# Shaping a minibinder for a DNA repair methyltransferase

A protein surface that mixes charged side chains, exposed backbone and nonpolar patches poses a chemical problem. A binder gains by covering the nonpolar parts, but each polar group it takes away from water needs a new partner. Here that surface belongs to methylated-DNA--protein-cysteine methyltransferase from Bacillota, and the binder is a helical protein of 65 residues.

Target sequence: MYFANYESPIGVYKMVSDGQALTGLYHVSDPKGEKIECTDKQELPIFKQVRAWLDAYFAGQNPTIETLPLHLEGTPFQKEVWNALLQVEYGQLATYGDLAKVIASHRGLKRMSSQAVGHALGKNPIPVIVPCHRIVGANGNLTGYTGGLDIKTYLLKLEGVQMDTLHYPKKK

Starting design: MNWEEFEKKYLKKAKEYAKENGLEDIYEKAKELFIKDEGGEFSEEDAEPFFQFLKILIEDELKKR

The predicted pose of the binder on its target:
Amino acid sequence: MYFANYESPIGVYKMVSDGQALTGLYHVSDPKGEKIECTDKQELPIFKQVRAWLDAYFAGQNPTIETLPLHLEGTPFQKEVWNALLQVEYGQLATYGDLAKVIASHRGLKRMSSQAVGHALGKNPIPVIVPCHRIVGANGNLTGYTGGLDIKTYLLKLEGVQMDTLHYPKKK
Amino acid sequence: MNWEEFEKKYLKKAKEYAKENGLEDIYEKAKELFIKDEGGEFSEEDAEPFFQFLKILIEDELKKR
Repeated sequence: MYFANYESPIGVYKMVSDGQALTGLYHVSDPKGEKIECTDKQELPIFKQVRAWLDAYFAGQNPTIETLPLHLEGTPFQKEVWNALLQVEYGQLATYGDLAKVIASHRGLKRMSSQAVGHALGKNPIPVIVPCHRIVGANGNLTGYTGGLDIKTYLLKLEGVQMDTLHYPKKK
Repeated sequence: MNWEEFEKKYLKKAKEYAKENGLEDIYEKAKELFIKDEGGEFSEEDAEPFFQFLKILIEDELKKR
């Protein structure tokens, strides 16, 4: 496993790769990035591709994911959720319930747990690119985000989402 | 129905399984998160989604062991 750092408007991300595909993208606030045994190799071709994508994205563009080699490791359920997540387009939102319905339909079930979907979304190894920030709760509830809701709202604003229908969760 | 009624009616075997296998903390985590999202009112239709969620949390826990 190899890593390189990317400086973004919202902080430093650790890019992690197997040498050919991106396997992780960890904000400095995410402790999972510190647990990965990896060697610093800033100049790998994959990291050059990822930097170019992130540069375009943070400049307010919608770069295509098709040219990025991604390798998502996880359980079959996690991968099913992340694949459904990839269908949520730039600047658009979906709910945890919307994704749960897709999964339920695929599995021939009447219902799928929104909490199970949310749990899998929290395990997303490549946030920003695999767009878990586009998933919200019922009635526009922002719910949560790894690294904090300030990151989530930044990404949504960058994509042109109308923020006036969204709200922070109530205090516990 | 409230959580206590829902649990007694639908979740008794799942709760006993968790207790017998040292997974009470995982069960309580699933309960806490489910109640937080559902607002404290439950029906029969919530049972299967809760089992699905609990199963996912248990599977994650067993991978660590």

All structures and binding outcomes here are computed, and none has been checked by experiment. Each round makes one or more substitutions in the parent, the best binder so far, and is compared with it. The starting design has no reliably modelled position on the target.

## The first turns of binder helix 3

Round 1. What happens when Pro49, early in helix 3, changes to Asp?

Result: Predicted binding is stronger, and this variant becomes the parent. The binder now takes a definite position, with Asp49 forming a salt bridge to the target's Arg111 and resting against Ser113, to which it makes a backbone hydrogen bond. Both the new charge and the removal of proline's backbone constraint may help.

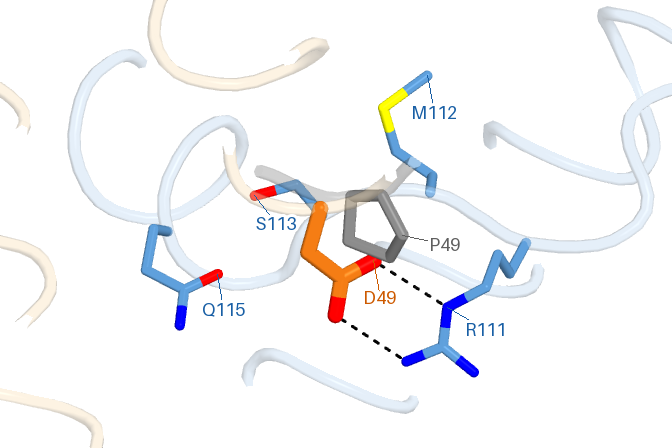
Pro49 to Asp, with the old side chain in gray, the new one in orange, and target residues Arg111, Met112, Ser113 and Gln115 in blue. In every panel, a dashed line is a polar contact in that particular model; some don't hold up in repeat predictions, and the text doesn't count them.

Round 2. How does the binder respond to Asp49 to Asn?

Result: Predicted affinity decreases, so Asp49 stays. The placement that brought it to the target's Arg111 and Ser113 becomes uncertain. Asparagine has nearly the same shape but is neutral, which suggests that the negative charge matters.

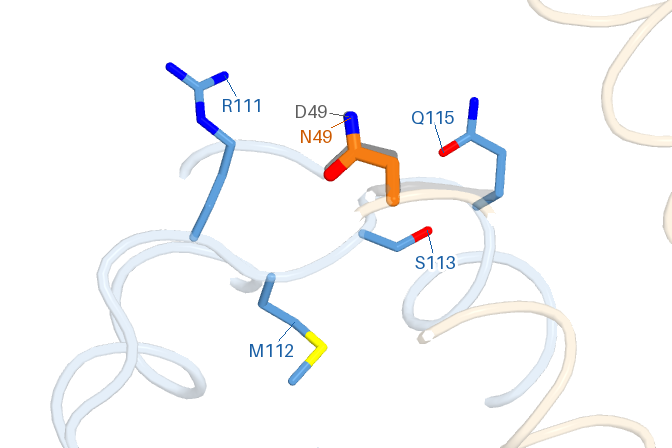
Asp49 to Asn beside target residues Arg111, Met112, Ser113 and Gln115.

## Along the face of helix 3

Round 3. What does Phe53 to Tyr, which adds a ring hydroxyl, do?

Result: Predicted binding is weaker. The parent's Phe53 lies against the target's Gln115, Ala116 and His119, whereas the variant cannot be placed reliably. The hydroxyl may lack room or a hydrogen-bonding partner there.

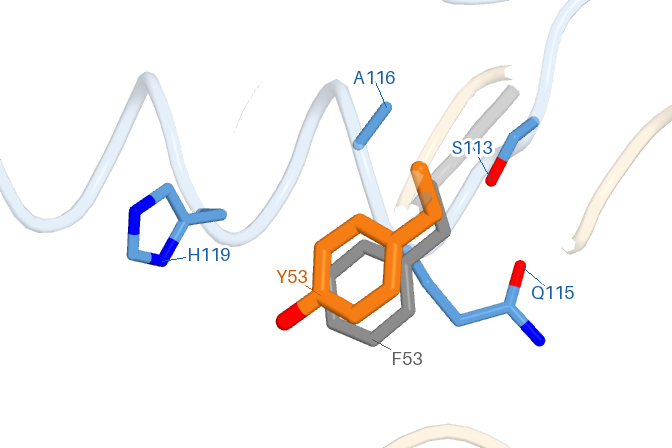
Phe53 to Tyr near the target's Gln115, Ala116 and His119.

Round 4. One turn along, what follows from Ile56 to Met?

Result: Predicted affinity decreases sharply. Ile56 meets a nonpolar patch formed by the target's Phe77 and Ala116, and with methionine no dependable complex emerges. Both side chains are hydrophobic, so methionine's length or flexibility is the likelier difficulty.

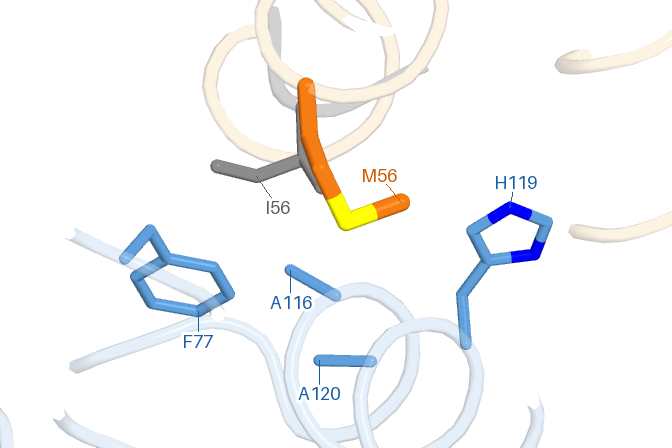
Ile56 to Met among target residues Phe77, Ala116, His119 and Ala120.

Round 5. How do Gln52 to Ser and Asp60 to Asn fare together?

Result: The pair makes predicted binding much weaker and leaves the binder's position unresolved. In the parent, Gln52 hydrogen bonds to the target backbone at Arg111 and Ser113, while Asp60 hydrogen bonds to the target's Gln78 and His119. Serine shortens the reach and asparagine removes a charge; either or both could be responsible.

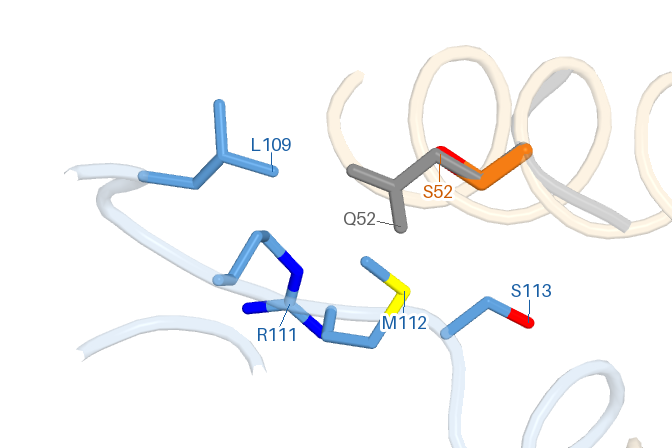
Gln52 to Ser, overlaid on the parent's pose, with the target's Leu109, Arg111, Met112 and Ser113.

Round 6. What about Gln52 to Tyr on its own?

Result: There is a large decrease in predicted affinity, again without a settled placement. Besides its hydrogen bonds, Gln52 fits against the target's Met112 and Ser113. A bulky ring probably cannot reproduce the way a slender amide meets this loop.

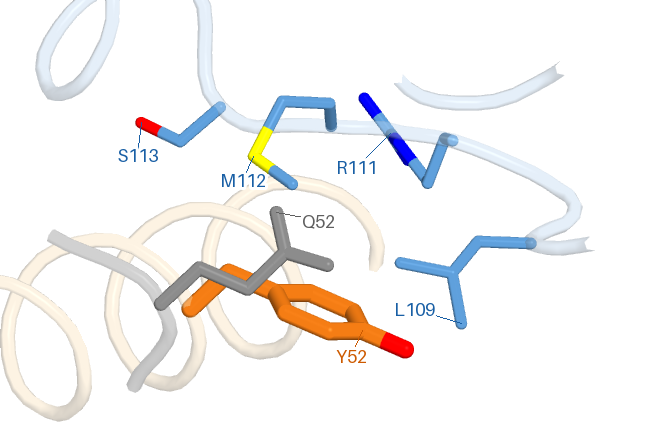
Gln52 to Tyr beside target loop residues Leu109, Arg111, Met112 and Ser113.

Round 7. What is the effect of Phe53 to Asn?

Result: Predicted binding is far weaker, and the modelled arrangement is unreliable. A small polar side chain presumably cannot replace the ring's broad contact with the target's Gln115, Ala116 and His119. The parent still carries only Pro49 to Asp.

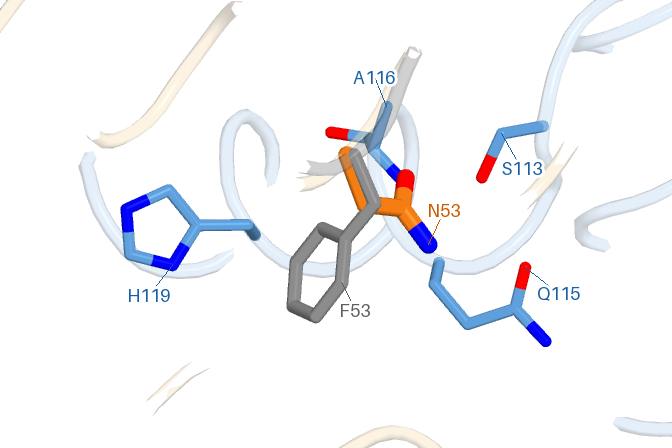
Phe53 to Asn, overlaid on the parent's pose, near target residues Gln115, Ala116 and His119.

Round 8. Near the end of the helix, what comes of the charge reversal Lys64 to Glu?

Result: Predicted affinity increases, and Glu64 is kept. Lys64 has no lasting contact with the target, but glutamate forms a salt bridge with the target's Lys123. The substitution likely turns a repulsion between like charges into an attraction.

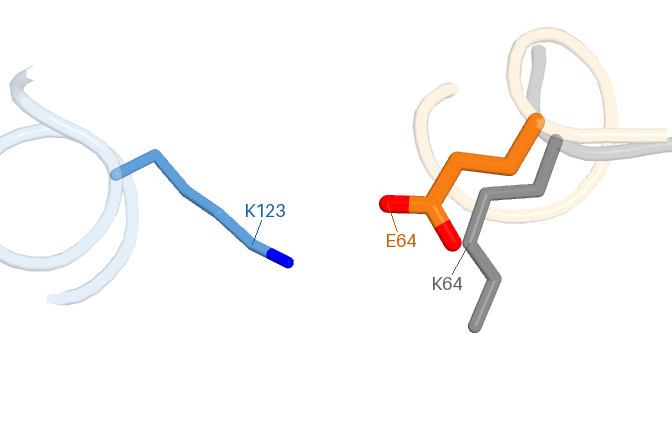
Lys64 to Glu with the target's Lys123.

Round 9. Does Ile56 to Val, the removal of one carbon, matter?

Result: Predicted binding is much stronger, and Val56 joins the parent. Valine touches the same target residues, Phe77 and Ala116, so the contacts alone do not explain the gain. Together with the methionine result, it suggests a tight space where a compact side chain lets the helix sit better.

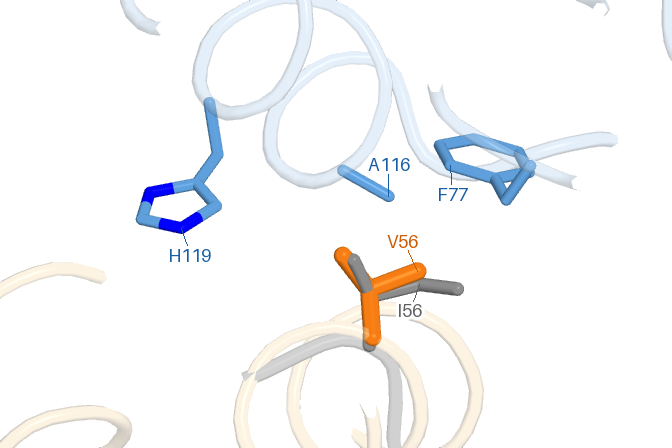
Ile56 to Val near target residues Phe77, Ala116 and His119.

## Helix 2 alongside helix 3

Round 10. What happens when Lys36 to Leu in helix 2 accompanies Phe53 to Tyr?

Result: Predicted affinity decreases greatly, and neither is kept. Position 36 only grazes the target's Lys172 with either side chain. Tyr53 still meets the target's Gln115 but loses Ala116 and His119. That fits round 3, although Leu36 may share the blame.

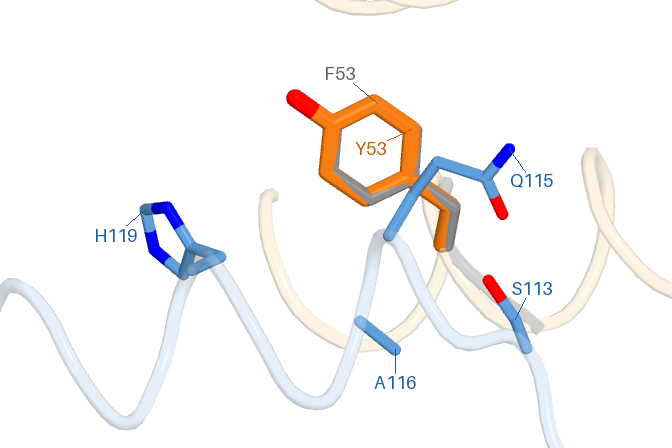
Phe53 to Tyr with the target's Ser113, Gln115, Ala116 and His119.

Round 11. How do Asp25 to Glu in helix 2 and Lys63 to Phe in helix 3 compare with the parent?

Result: Predicted binding is stronger, and both carry forward. Position 25 has no persistent target contact before or after. Phe63 gives up lysine's salt bridge with the target's Glu73 while staying against Gly74 and Thr75. A flat ring may cover the exposed backbone at this glycine well, but the pairing prevents separate credit.

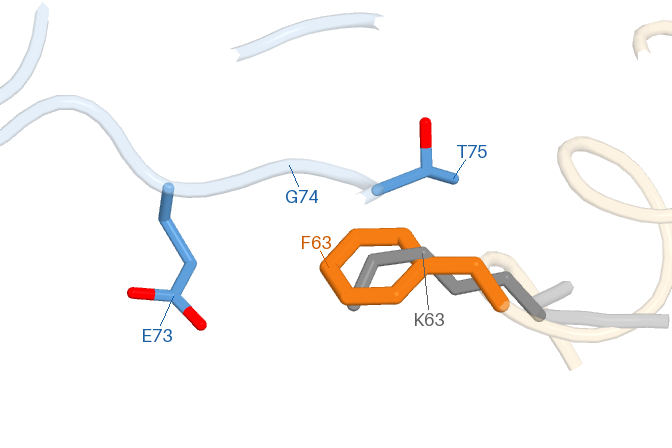
Lys63 to Phe beside target loop residues Glu73, Gly74 and Thr75.

Round 12. Within helix 2, what do Leu33 to Met and Asp37 to Glu do?

Result: Predicted affinity is essentially unchanged, so the parent stays. Met33 brushes the target's His119, where leucine has no steady partner. Asp37 lies against the target's Gln115 and hydrogen bonds to it, while Glu37 only skims it. These changes may be minor or may cancel.

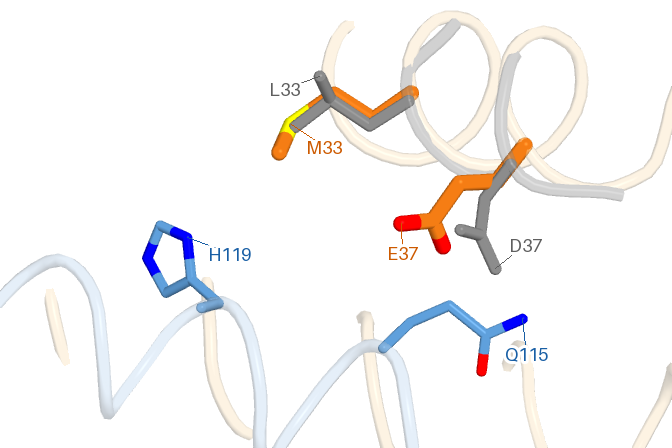
Leu33 to Met and Asp37 to Glu near the target's Gln115 and His119.

Round 13. What if Leu33 to Met and Asp37 to Glu come with Glu38 to Asn?

Result: Predicted affinity increases, and all three enter the parent. Met33 makes a backbone hydrogen bond to the target's Gln115. Positions 37 and 38 lose their hydrogen bonds to that residue, with Glu37 still resting against it and Asn38 just reaching it. The binder's Phe34 also loosens from Gln115, and Asp49 loses its backbone hydrogen bond to the target's Ser113.

Comparison with round 12 points to Asn38 as the deciding change in this setting. It hardly meets the target, so it may act indirectly, by altering how helix 2 sits.

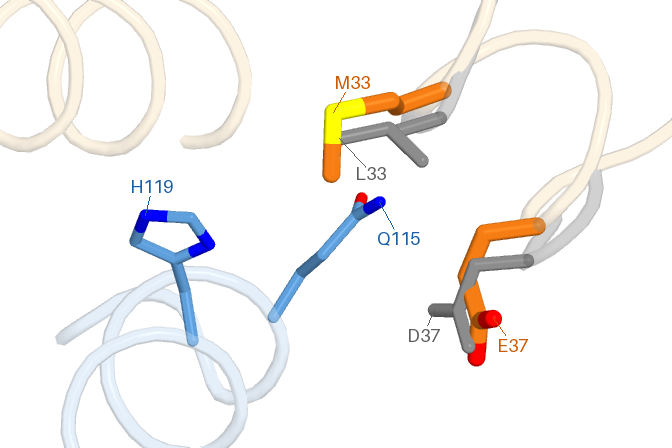
Leu33 to Met and Asp37 to Glu in the triple variant, with target residues Gln115 and His119.

Round 14. Back on helix 3, how does Asp60 to Ser fare?

Result: Predicted binding is weaker, and Asp60 remains. Serine keeps the hydrogen bond to the target's Gln78 but loses the one to His119. The longer, charged carboxylate seems better able to span these partners.

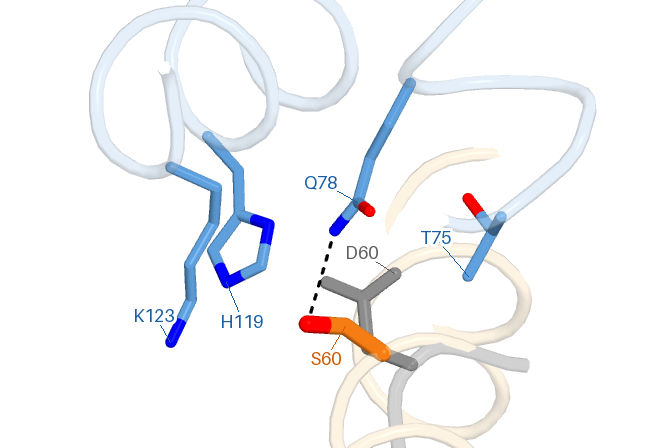
Asp60 to Ser among the target's Thr75, Gln78, His119 and Lys123.

## Around the target's Gln115

Round 15. What follows from Phe34 to Gln in helix 2?

Result: The substitution decreases predicted affinity and is dropped. Either side chain makes only glancing contact with the target's Gln115, so the interface offers no clear explanation. Phenylalanine may help support the binder's own fold.

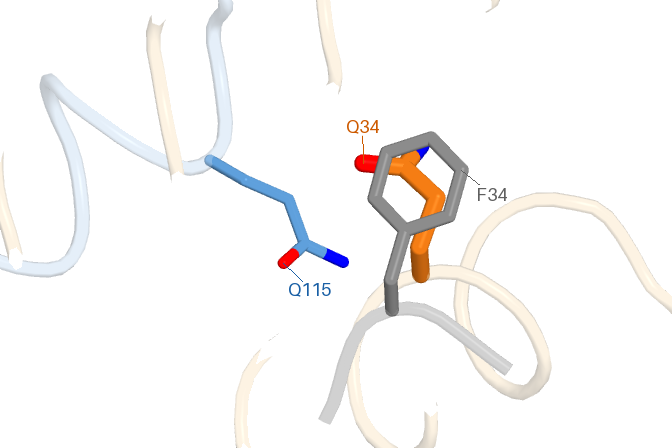
Phe34 to Gln with target residue Gln115.

Round 16. What is the combined effect of Asn38 to Asp, Asp49 to Glu and Phe53 to Tyr?

Result: Predicted binding is weaker than the parent's. Glu49 preserves the salt bridge to the target's Arg111 and lies against it and Ser113, but Tyr53 loses the target's His119. At the target's Gln115, Asp38 drops out of steady contact and Met33 loses its backbone hydrogen bond, while Glu37 gains a hydrogen bond. Earlier rounds make tyrosine a suspect, though it is not isolated here.

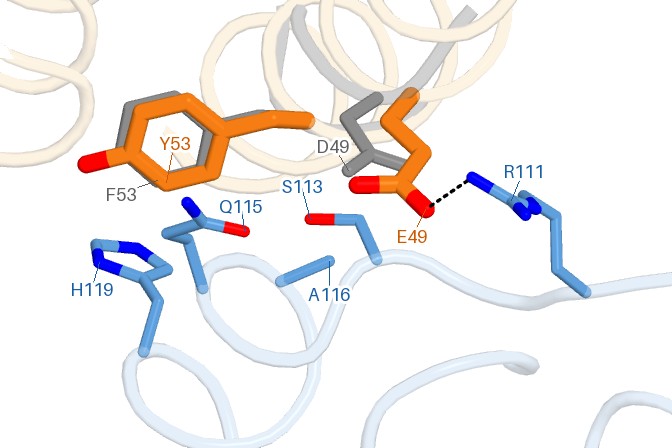
Phe53 to Tyr and Asp49 to Glu with the target's Arg111, Ser113, Gln115, Ala116 and His119.

Round 17. How does the binder respond to Glu37 to Asp, Phe53 to Ala and Glu59 to Tyr?

Result: Predicted affinity decreases steeply. Ala53 reaches only the target's Ala116, and Asp37 scarcely meets its Gln115. On helix 3, Tyr59 leans on the target's Thr75 and Pro76, where glutamate merely brushes Thr75 and Phe77.

Other binder contacts shift too. Met33 trades its hydrogen bond to the target's Gln115 for close packing, Phe34 returns to that residue, Asp49 regains its backbone bond to Ser113, and Phe63 leaves Gly74. Losing the ring at 53 plausibly outweighs the gains, but the other substitutions may also cost something.

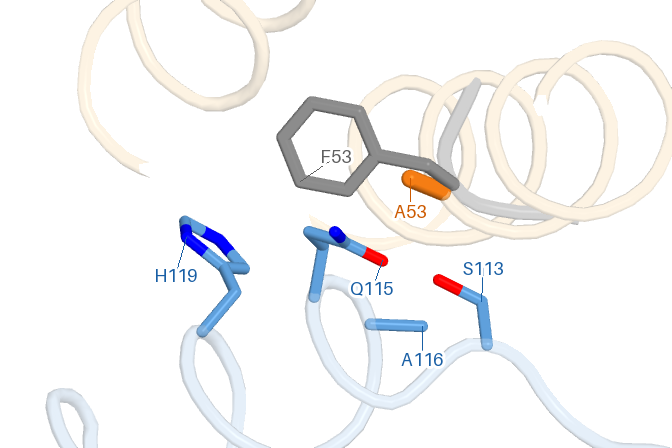
Phe53 to Ala near target residues Gln115, Ala116 and His119.

Round 18. What does Phe53 to Met do alone?

Result: Predicted binding is much weaker, so Phe53 stays. Methionine keeps contact with the target's Gln115 but loses Ala116 and His119, and the binder's Met33 loses its backbone hydrogen bond. Being nonpolar is apparently not enough here without the ring's flat, rigid shape.

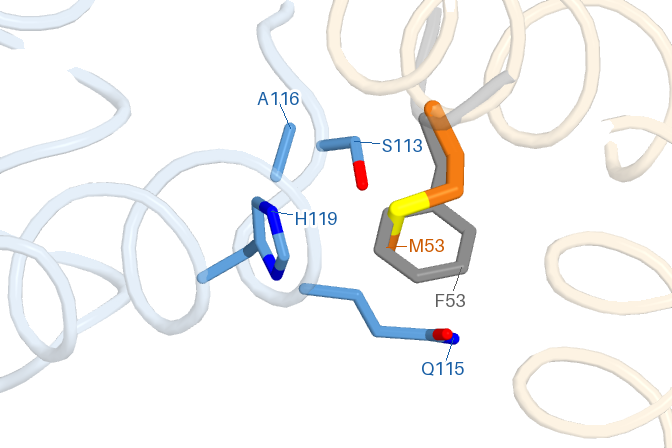
Phe53 to Met beside the target's Gln115, Ala116 and His119.

## The whole interface

The best design overall comes from round 13. It carries Asp25 to Glu, Leu33 to Met, Asp37 to Glu, Glu38 to Asn, Pro49 to Asp, Ile56 to Val, Lys63 to Phe and Lys64 to Glu. Its interface is modelled with confidence, and its predicted binding is far stronger than that of the starting design.

Final design: MNWEEFEKKYLKKAKEYAKENGLEEIYEKAKEMFIKENGGEFSEEDAEDFFQFLKVLIEDELFER

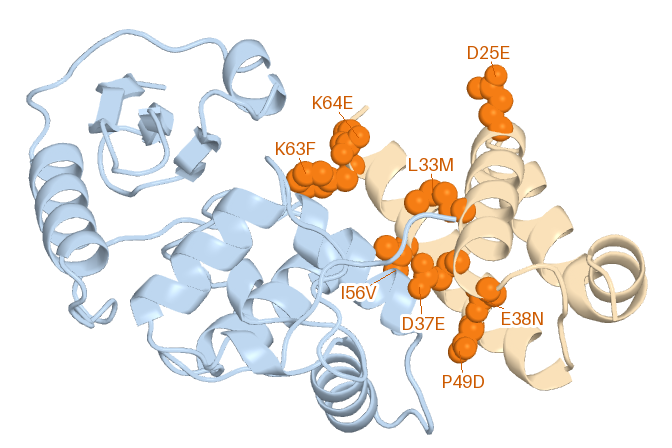
The final complex, with the target in pale blue, the binder in pale orange, and side chains that differ from the start as orange spheres.

The predictions favor an interface carried by binder helix 3, with a closely fitted nonpolar center. Position 53 calls for phenylalanine against the target's Gln115, Ala116 and His119, with the binder's Leu57 also meeting His119. Position 56 calls for a compact valine against the target's Phe77 and Ala116.

Around that center, they favor matched polar groups. Acidic side chains at 49 and 64 pair with the target's Arg111 and Lys123, glutamine at 52 reaches the target's loop backbone, and aspartate at 60 links the target's Gln78 and His119. Phe63 over the target's Gly74 and Thr75 is supported only as part of a combination, as are Met33, Glu37 and Asn38 beside the target's Gln115.

The predictions argue against tyrosine, methionine or small residues at 53, longer side chains at 56, a neutral amide at 49, a bulky ring at 52 and serine at 60. They also favor keeping Phe34, even though it hardly reaches the target.